The target is gamma-L-glutamyl-butirosin B gamma-glutamyl cyclotransferase from Streptomyces.

Target sequence: MTGSGLPFFVYGTLLPGRHNHDRFLRGRTSGERPAVLPGALLYEGPGYPYAIEGHGTVHGALVTAAPGSYAELLGILDDLEEYLGPDHPRNLYERVVRRAVPVNGPGSGEPVRAWVYFAAAAVTRSLRTGGTPVPGGNWLTRPPPPAPRTP

Starting minibinder sequence: MDPEIRRYLEEVKREHPEVARRLMARVRHFYKLNPEPTPERLRALLRFLQRAAIVFIRDEIERRRRAQ

Modelled complex:
Amino acid sequence: MTGSGLPFFVYGTLLPGRHNHDRFLRGRTSGERPAVLPGALLYEGPGYPYAIEGHGTVHGALVTAAPGSYAELLGILDDLEEYLGPDHPRNLYERVVRRAVPVNGPGSGEPVRAWVYFAAAAVTRSLRTGGTPVPGGNWLTRPPPPAPRTP
Amino acid sequence: MDPEIRRYLEEVKREHPEVARRLMARVRHFYKLNPEPTPERLRALLRFLQRAAIVFIRDEIERRRRAQ
Repeated sequence: MTGSGLPFFVYGTLLPGRHNHDRFLRGRTSGERPAVLPGALLYEGPGYPYAIEGHGTVHGALVTAAPGSYAELLGILDDLEEYLGPDHPRNLYERVVRRAVPVNGPGSGEPVRAWVYFAAAAVTRSLRTGGTPVPGGNWLTRPPPPAPRTP
Repeated sequence: MDPEIRRYLEEVKREHPEVARRLMARVRHFYKLNPEPTPERLRALLRFLQRAAIVFIRDEIERRRRAQ
């Protein structure tokens, strides 16, 4: 029986109840807990957010692969996010280990090591230069993004 | 692919083919997450690409200047 790896901290369209959770995670997880990620900021993307490293807090969930599903889930997520290894120049995201903090239930408040997909370096610079932050770092409760400006 | 997105990528490609390839990777990722995008999401994608292109083009120009 394949043992568990690290859980995944998700913060956008992969959250439970969102469309891409059903497409990519349903049937492959055994636990999903609300959590926060300190040391991160959240930015608007085109219908899904980007997380980057920074002085803030991002809200999301810790999802744990079902028994025997860890390698499959890791491969699905790496393919979805186009992670080709550390610092690969074609990466869309970087998969890193961070400490996320469950906010409910047993062990709440205790940091847990988890995989996180952050925007890759080039996208991070674009976001810092001209991206739209998600105030409060919470995709599910964010106010609507500002309307596009008409010149 | 959406015609307006394609036209924009072709516009970038004429002078910045490597930037256009990087933007195409973002378009492919967008469609993985939004296989049937609404017009609103397509407009958001175009805005995102335009913003990213400014940064990618400036980086390319700076690299060329440093190589001189």

The structures and binding effects described here, however plausible, are computed predictions and not measurements.

## Round 1: Position 56

Phe56Tyr adds a hydroxyl to a ring on the binder's third helix that rests against the target's Ala122. Predicted binding is essentially unchanged, and the starting sequence remains the working design. Tyrosine keeps the same contact, so its hydroxyl appears to add little.

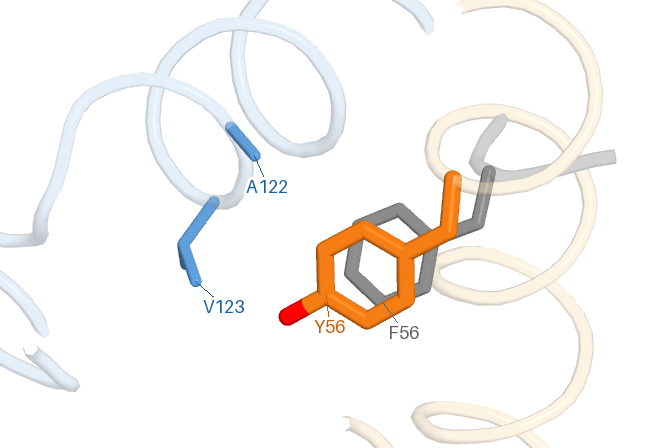
Phe56Tyr, with the old side chain gray, the new one orange, and target residues Ala122 and Val123 blue. The close-ups each come from a single predicted structure, whose polar contacts are dashed; the description keeps to bonds found in a majority of the models.

## Round 2: Positions 33, 45, 51 and 52

Leu33Asp, Leu45Ala, Arg51Tyr and Ala52Leu enter together. Leu33, on helix 2, lies against the target's Tyr48 and Leu80. On helix 3, Leu45 meets target Pro46, Arg51 hydrogen-bonds to the backbone of target Gly130, and Ala52 grazes target Ser126.

The variant ranks far worse and is dropped. It has no reliably modelled placement. Putting a charge against nonpolar surface is one plausible cause among four simultaneous changes.

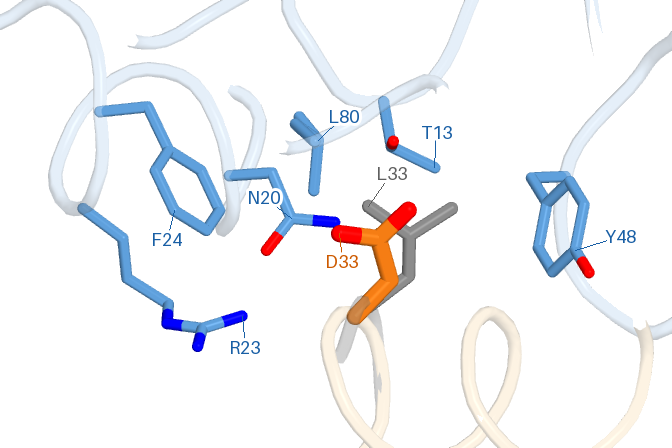
Leu33Asp, overlaid on the earlier pose, near target Asn20, Tyr48 and Leu80.

## Round 3: Positions 29, 32, 56 and 59

This round combines His29Phe, Lys32Met, Phe56Leu and Asp59Tyr. His29 hydrogen-bonds to the target's Tyr48, Glu81 and Leu80 backbone, and Lys32 to its Asp79 backbone. Phe56 touches target Ala122, while Asp59 forms a salt bridge with target Arg125.

Predicted binding is greatly reduced, and the working design stands. The new contacts are uncertain, but removing several polar partners at once probably contributes.

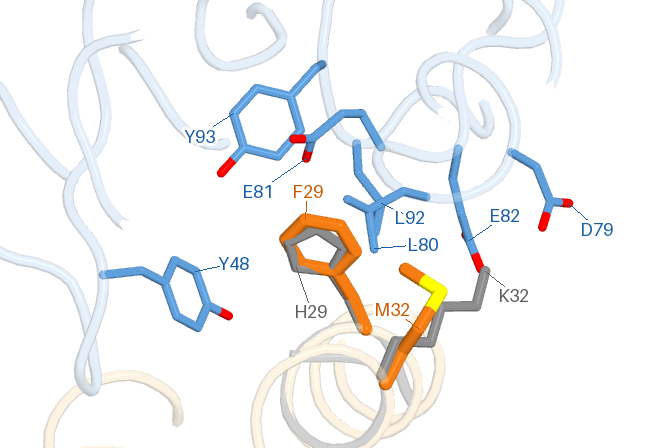
His29Phe and Lys32Met, overlaid on the earlier pose, with target Tyr48, Asp79, Leu80 and Glu81.

## Round 4: Position 33

Leu33His replaces the leucine that covers target Tyr48 and Leu80 and whose backbone hydrogen-bonds to target Asn20. The mutation is predicted to destabilize the complex and is not kept. No dependable pose emerges; a rigid, polar ring may suit this patch less well than an aliphatic chain.

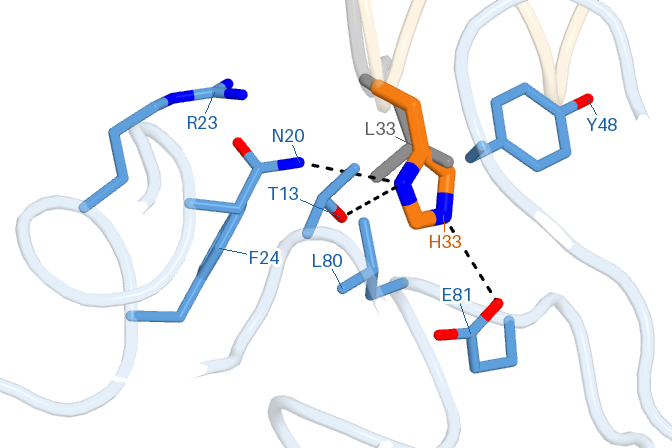
Leu33His beside target Asn20, Tyr48 and Leu80.

## Round 5: Position 59

Asp59Asn turns the carboxylate paired with target Arg125 into a neutral amide. It ranks worse, so aspartate stays. Although the binder's placement is uncertain, the two side chains are so alike in size that the lost charge is the likely cause.

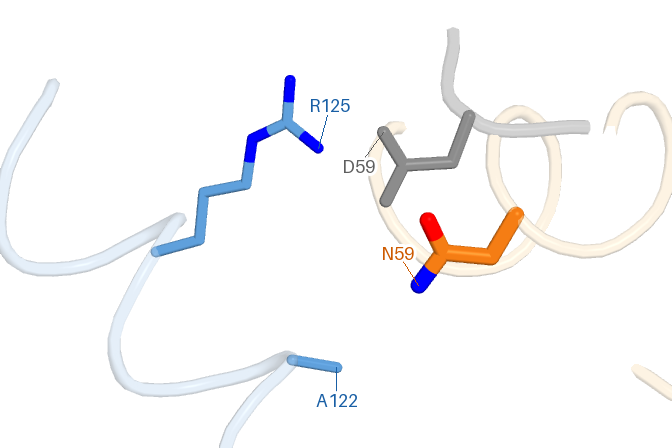
Asp59Asn with target Ala122 and Arg125.

## Round 6: Positions 22, 30, 33 and 48

The mutations are Arg22Glu, Phe30Val, Leu33Arg and Phe48Ile. Arg22 only brushes target Ala122, and Leu33 covers target Tyr48 and Leu80. Both phenylalanines contact the target's Pro46, with Phe48 also reaching its Tyr50 and Val123.

Predicted binding is reduced, and the set is discarded. With no trustworthy model of the complex, the loss of two aromatic rings is a reasonable suspect, though the charge changes may also matter.

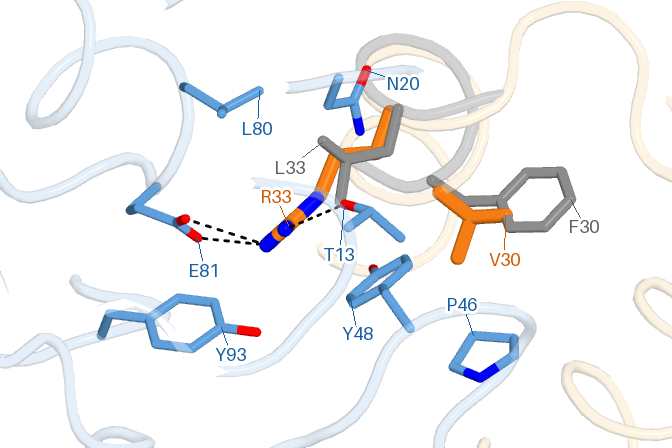
Leu33Arg and Phe30Val near target Pro46, Tyr48 and Leu80.

## Round 7: Position 30

Phe30Tyr extends the helix 2 ring that lies on target Pro46. The variant ranks worse, and phenylalanine is retained. The contacts cannot be assigned, but the hydroxyl may lack room or a hydrogen-bonding partner.

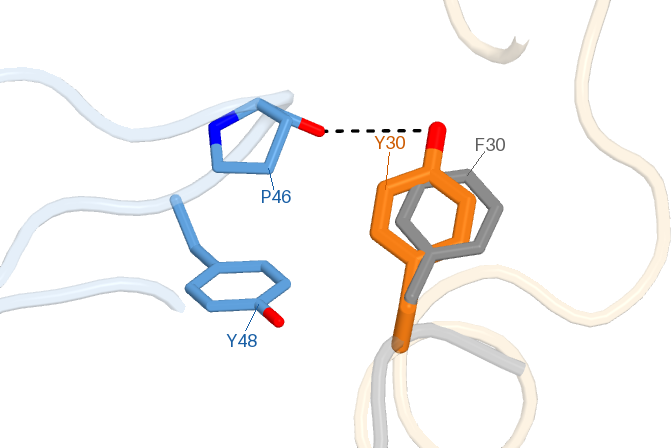
Phe30Tyr beside target Pro46 and Tyr48.

## Round 8: Position 47

Arg47Met alters a helix 3 residue with no persistent target contact. The ranking holds about level, and the mutation is not adopted. Methionine also finds no lasting partner. Elsewhere, the binder's Phe30 gains contact with target Tyr48 while its Arg51 lets go of target Gly130, shifts that may offset each other.

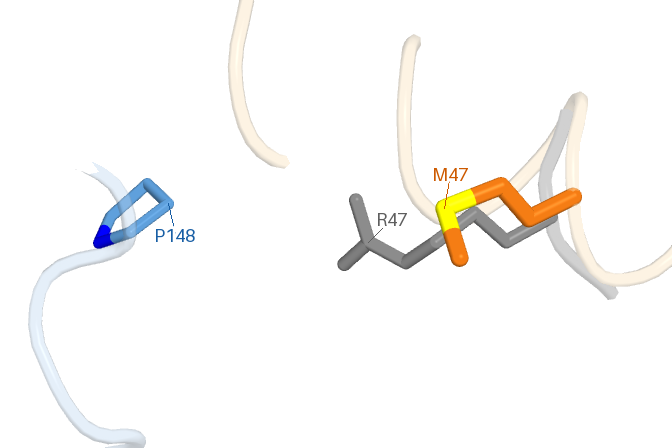
Arg47Met with target Pro148.

## Round 9: Position 33

Leu33Asp now appears alone, replacing the side chain that sits against target Tyr48 and Leu80. It is predicted to destabilize the complex severely and is rejected. No reliable pose is found. A short carboxylate is costly to strip of water and may be repelled by the target's nearby Glu81. This mutation could by itself account for round 2.

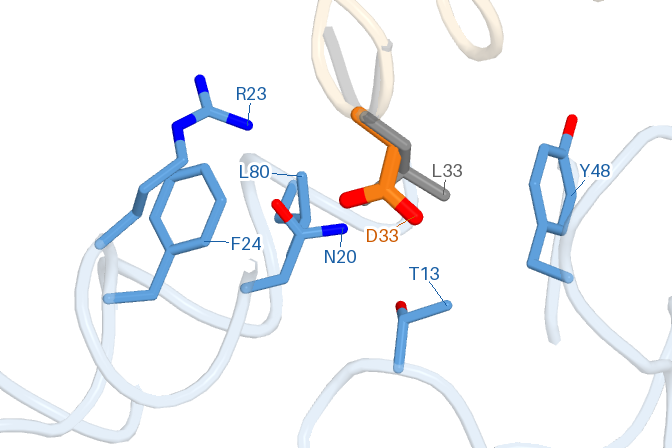
Leu33Asp, overlaid on the earlier pose, among target Phe24, Tyr48 and Leu80.

## Round 10: Position 45

Leu45Phe enlarges a helix 3 side chain touching target Pro46. Predicted binding is reduced, so leucine remains. The geometry is unresolved, but since both residues are hydrophobic, bulk or shape is the probable difficulty.

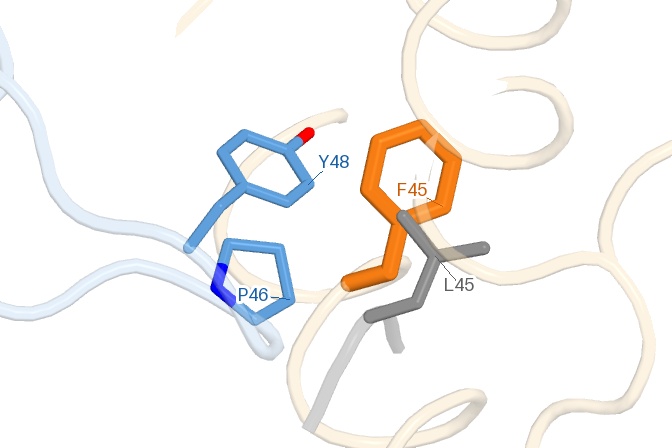
Leu45Phe near target Pro46 and Tyr48.

## Round 11: Position 52

Ala52Gln lengthens a residue that scarcely reaches target Ser126. The variant ranks about the same and is set aside. Glutamine contacts the target's Val123 and hydrogen-bonds to its Ser126 and Ala122 backbone, while the binder's His29 loses contact with target Tyr93. The new bonds may merely repay the cost of displacing water.

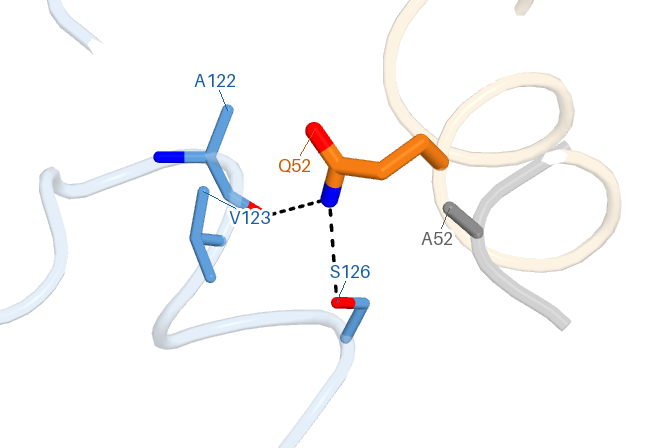
Ala52Gln with target Ala122, Val123 and Ser126.

## Round 12: Positions 33, 47, 48 and 59

Leu33Lys, Arg47Asp, Phe48Glu and Asp59Glu are combined. Beforehand, Leu33 meets target Tyr48 and Leu80, Arg47 has no steady partner, Phe48 covers target Pro46, Tyr50 and Val123, and Asp59 pairs with target Arg125. Predicted binding is about unchanged, and none is carried forward.

Lys33 preserves leucine's packing and adds a salt bridge to target Glu81, suggesting that a charge can fit here when carried on a flexible hydrocarbon stem toward a partner. Glu48 hydrogen-bonds to target Tyr50 but gives up the ring's other contacts, and Glu59 keeps the salt bridge. The binder's Val55 loses its packing, so gains and losses may cancel.

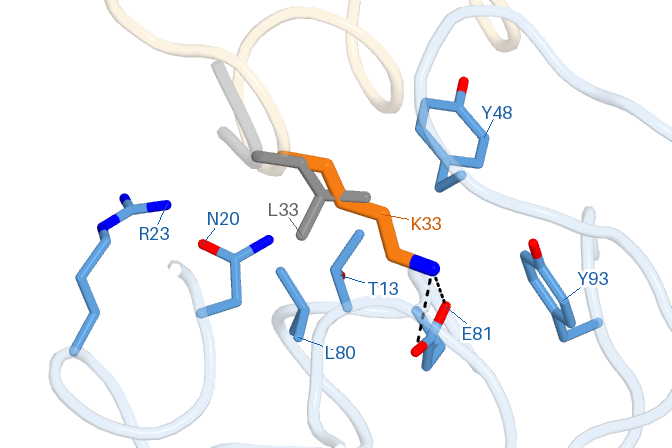
Leu33Lys among target Tyr48, Leu80 and Glu81.

## Round 13: Position 26

Arg26His changes a helix 2 residue lying across target Leu92 and Val123. Predicted binding is greatly improved, and this becomes the working design.

Histidine keeps only the Leu92 contact. Elsewhere, the binder's Arg28 gains a salt bridge with target Glu82, and its Phe30 reaches target Tyr48. Replacing a long cation beside nonpolar surface with a compact, mostly neutral ring may let the helix seat better.

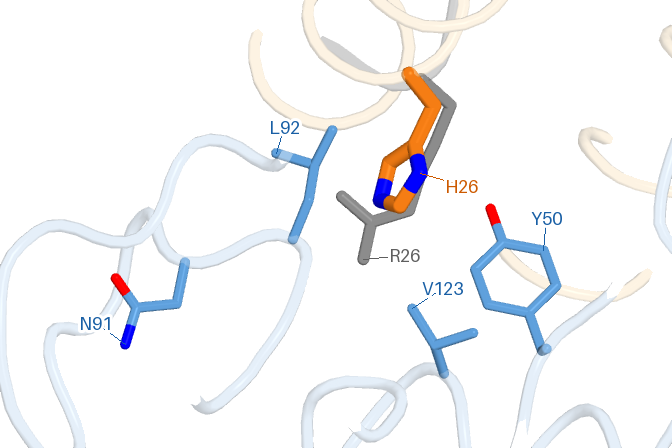
Arg26His near target Tyr50, Leu92 and Val123.

## Round 14: Position 52

Ala52Val adds two methyl groups to a residue whose backbone now hydrogen-bonds to target Ser126. It ranks better and joins the working design. Valine nestles against target Val123 and Ser126, although the binder's Arg28 loses its salt bridge. It probably fills space without the desolvation cost of glutamine, which was tried on a different background.

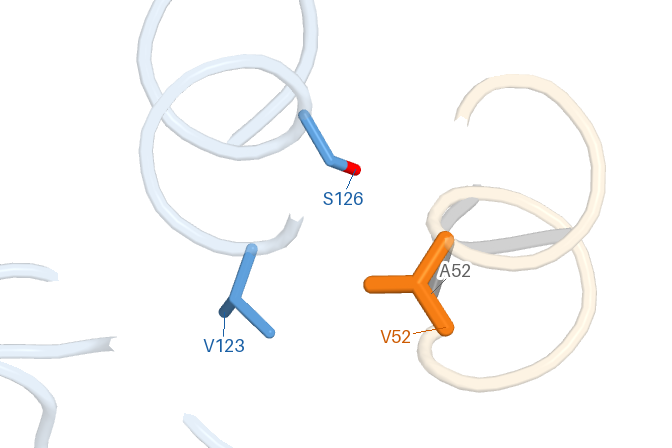
Ala52Val beside target Val123 and Ser126.

## Round 15: Positions 16, 34, 48 and 58

His16Phe, Asn34Phe, Phe48Trp and Arg58Ala arrive together. His16, in a loop, and Arg58, on helix 3, make no lasting target contact. The loop residue Asn34 skims target Pro46, Gly47 and Tyr48, and Phe48 rests on target Pro46, Tyr50 and Val123. The combination is predicted to stabilize the complex, and all four are kept.

Trp48 retains the old ring's partners and adds target Gly45 and Leu127, while Phe34 settles on target Gly47. Phe16 and Ala58 remain unengaged. The binder's Arg28 regains its salt bridge, but its His29 loses hydrogen bonds to target Tyr48 and Glu81. Broader aromatic packing plausibly explains the gain, though no single mutation can be credited.

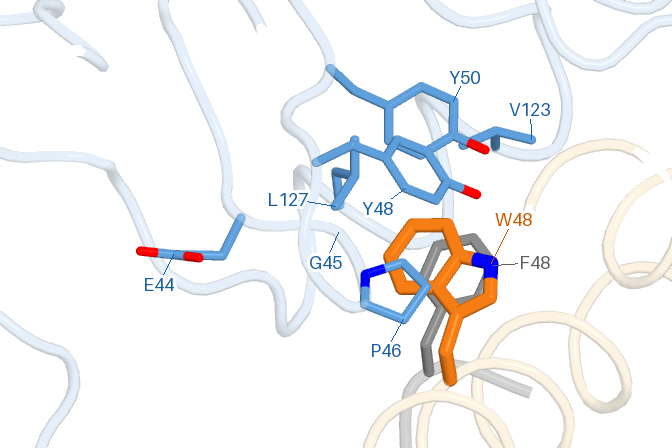
Phe48Trp with target Gly45, Pro46, Tyr50, Val123 and Leu127.

## Round 16: Position 41

Arg41Gln neutralizes a helix 3 residue in glancing contact with target Pro46 and Gly47. The ranking hardly moves, and arginine stays. Glutamine has no stable partner, and the binder's Arg22 loses its packing against target Arg90. Position 41 seems peripheral.

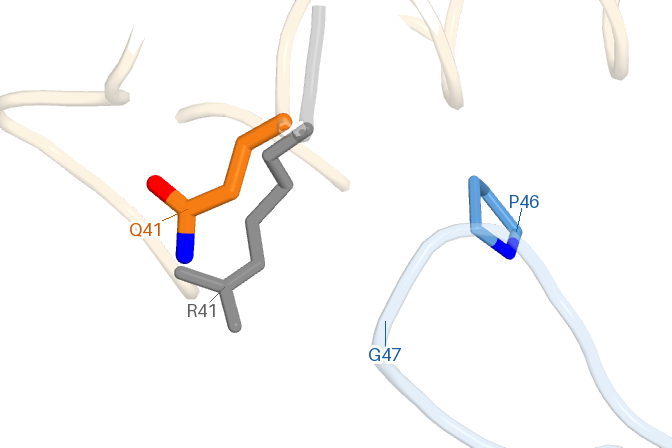
Arg41Gln near target Pro46 and Gly47.

## Round 17: Position 35

Pro35Tyr replaces a loop residue that leans on target Arg23. Predicted binding is effectively unchanged, leaving the working design as it is. Tyrosine does not maintain the contact, which suggests that it contributes little.

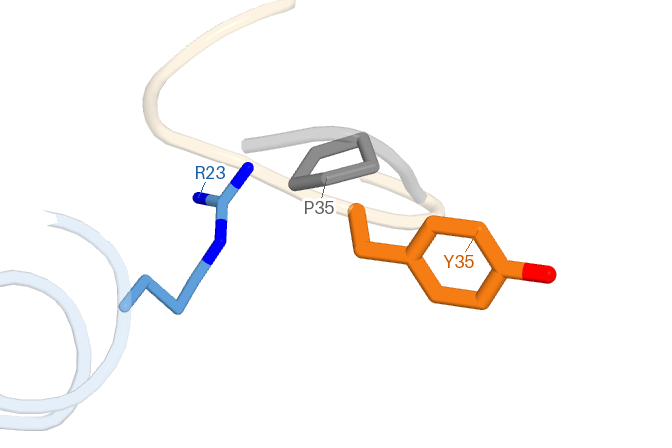
Pro35Tyr with target Arg23.

## What the target favors

The best design comes from round 15 and ranks far better than the start. It carries His16Phe, Arg26His, Asn34Phe, Phe48Trp, Ala52Val and Arg58Ala, and its interface is modelled with confidence.

Final sequence: MDPEIRRYLEEVKREFPEVARRLMAHVRHFYKLFPEPTPERLRALLRWLQRVAIVFIADEIERRRRAQ

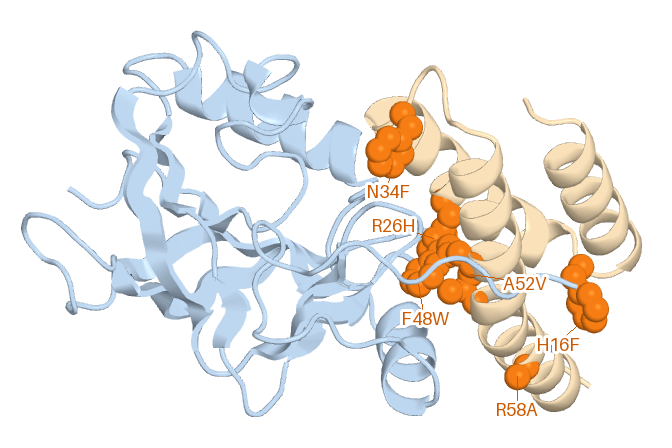
The final complex, with the target pale blue, the binder pale orange, and side chains that differ from the start as orange spheres.

On the binder's helix 2, the predictions favor histidine over arginine at 26, beside target Leu92, and an aliphatic chain at 33, against target Tyr48. His29 and Lys32 hydrogen-bond to the target's backbone, while Arg28 and Lys32 complement its acidic Asp79 and Glu82 patch.

Around target Pro46, they favor Phe30, Leu45 and an aromatic residue at 48, with tryptophan supported only as part of a combination. Farther along helix 3, valine is preferred to alanine at 52, although its packing is not among the final model's firm contacts. An acid at 59 suits target Arg125.

The changes to avoid are aspartate or histidine at 33, tyrosine at 30, phenylalanine at 45 and loss of the charge at 59. Extra hydrogen bonds alone, as with glutamine at 52, need not improve predicted binding.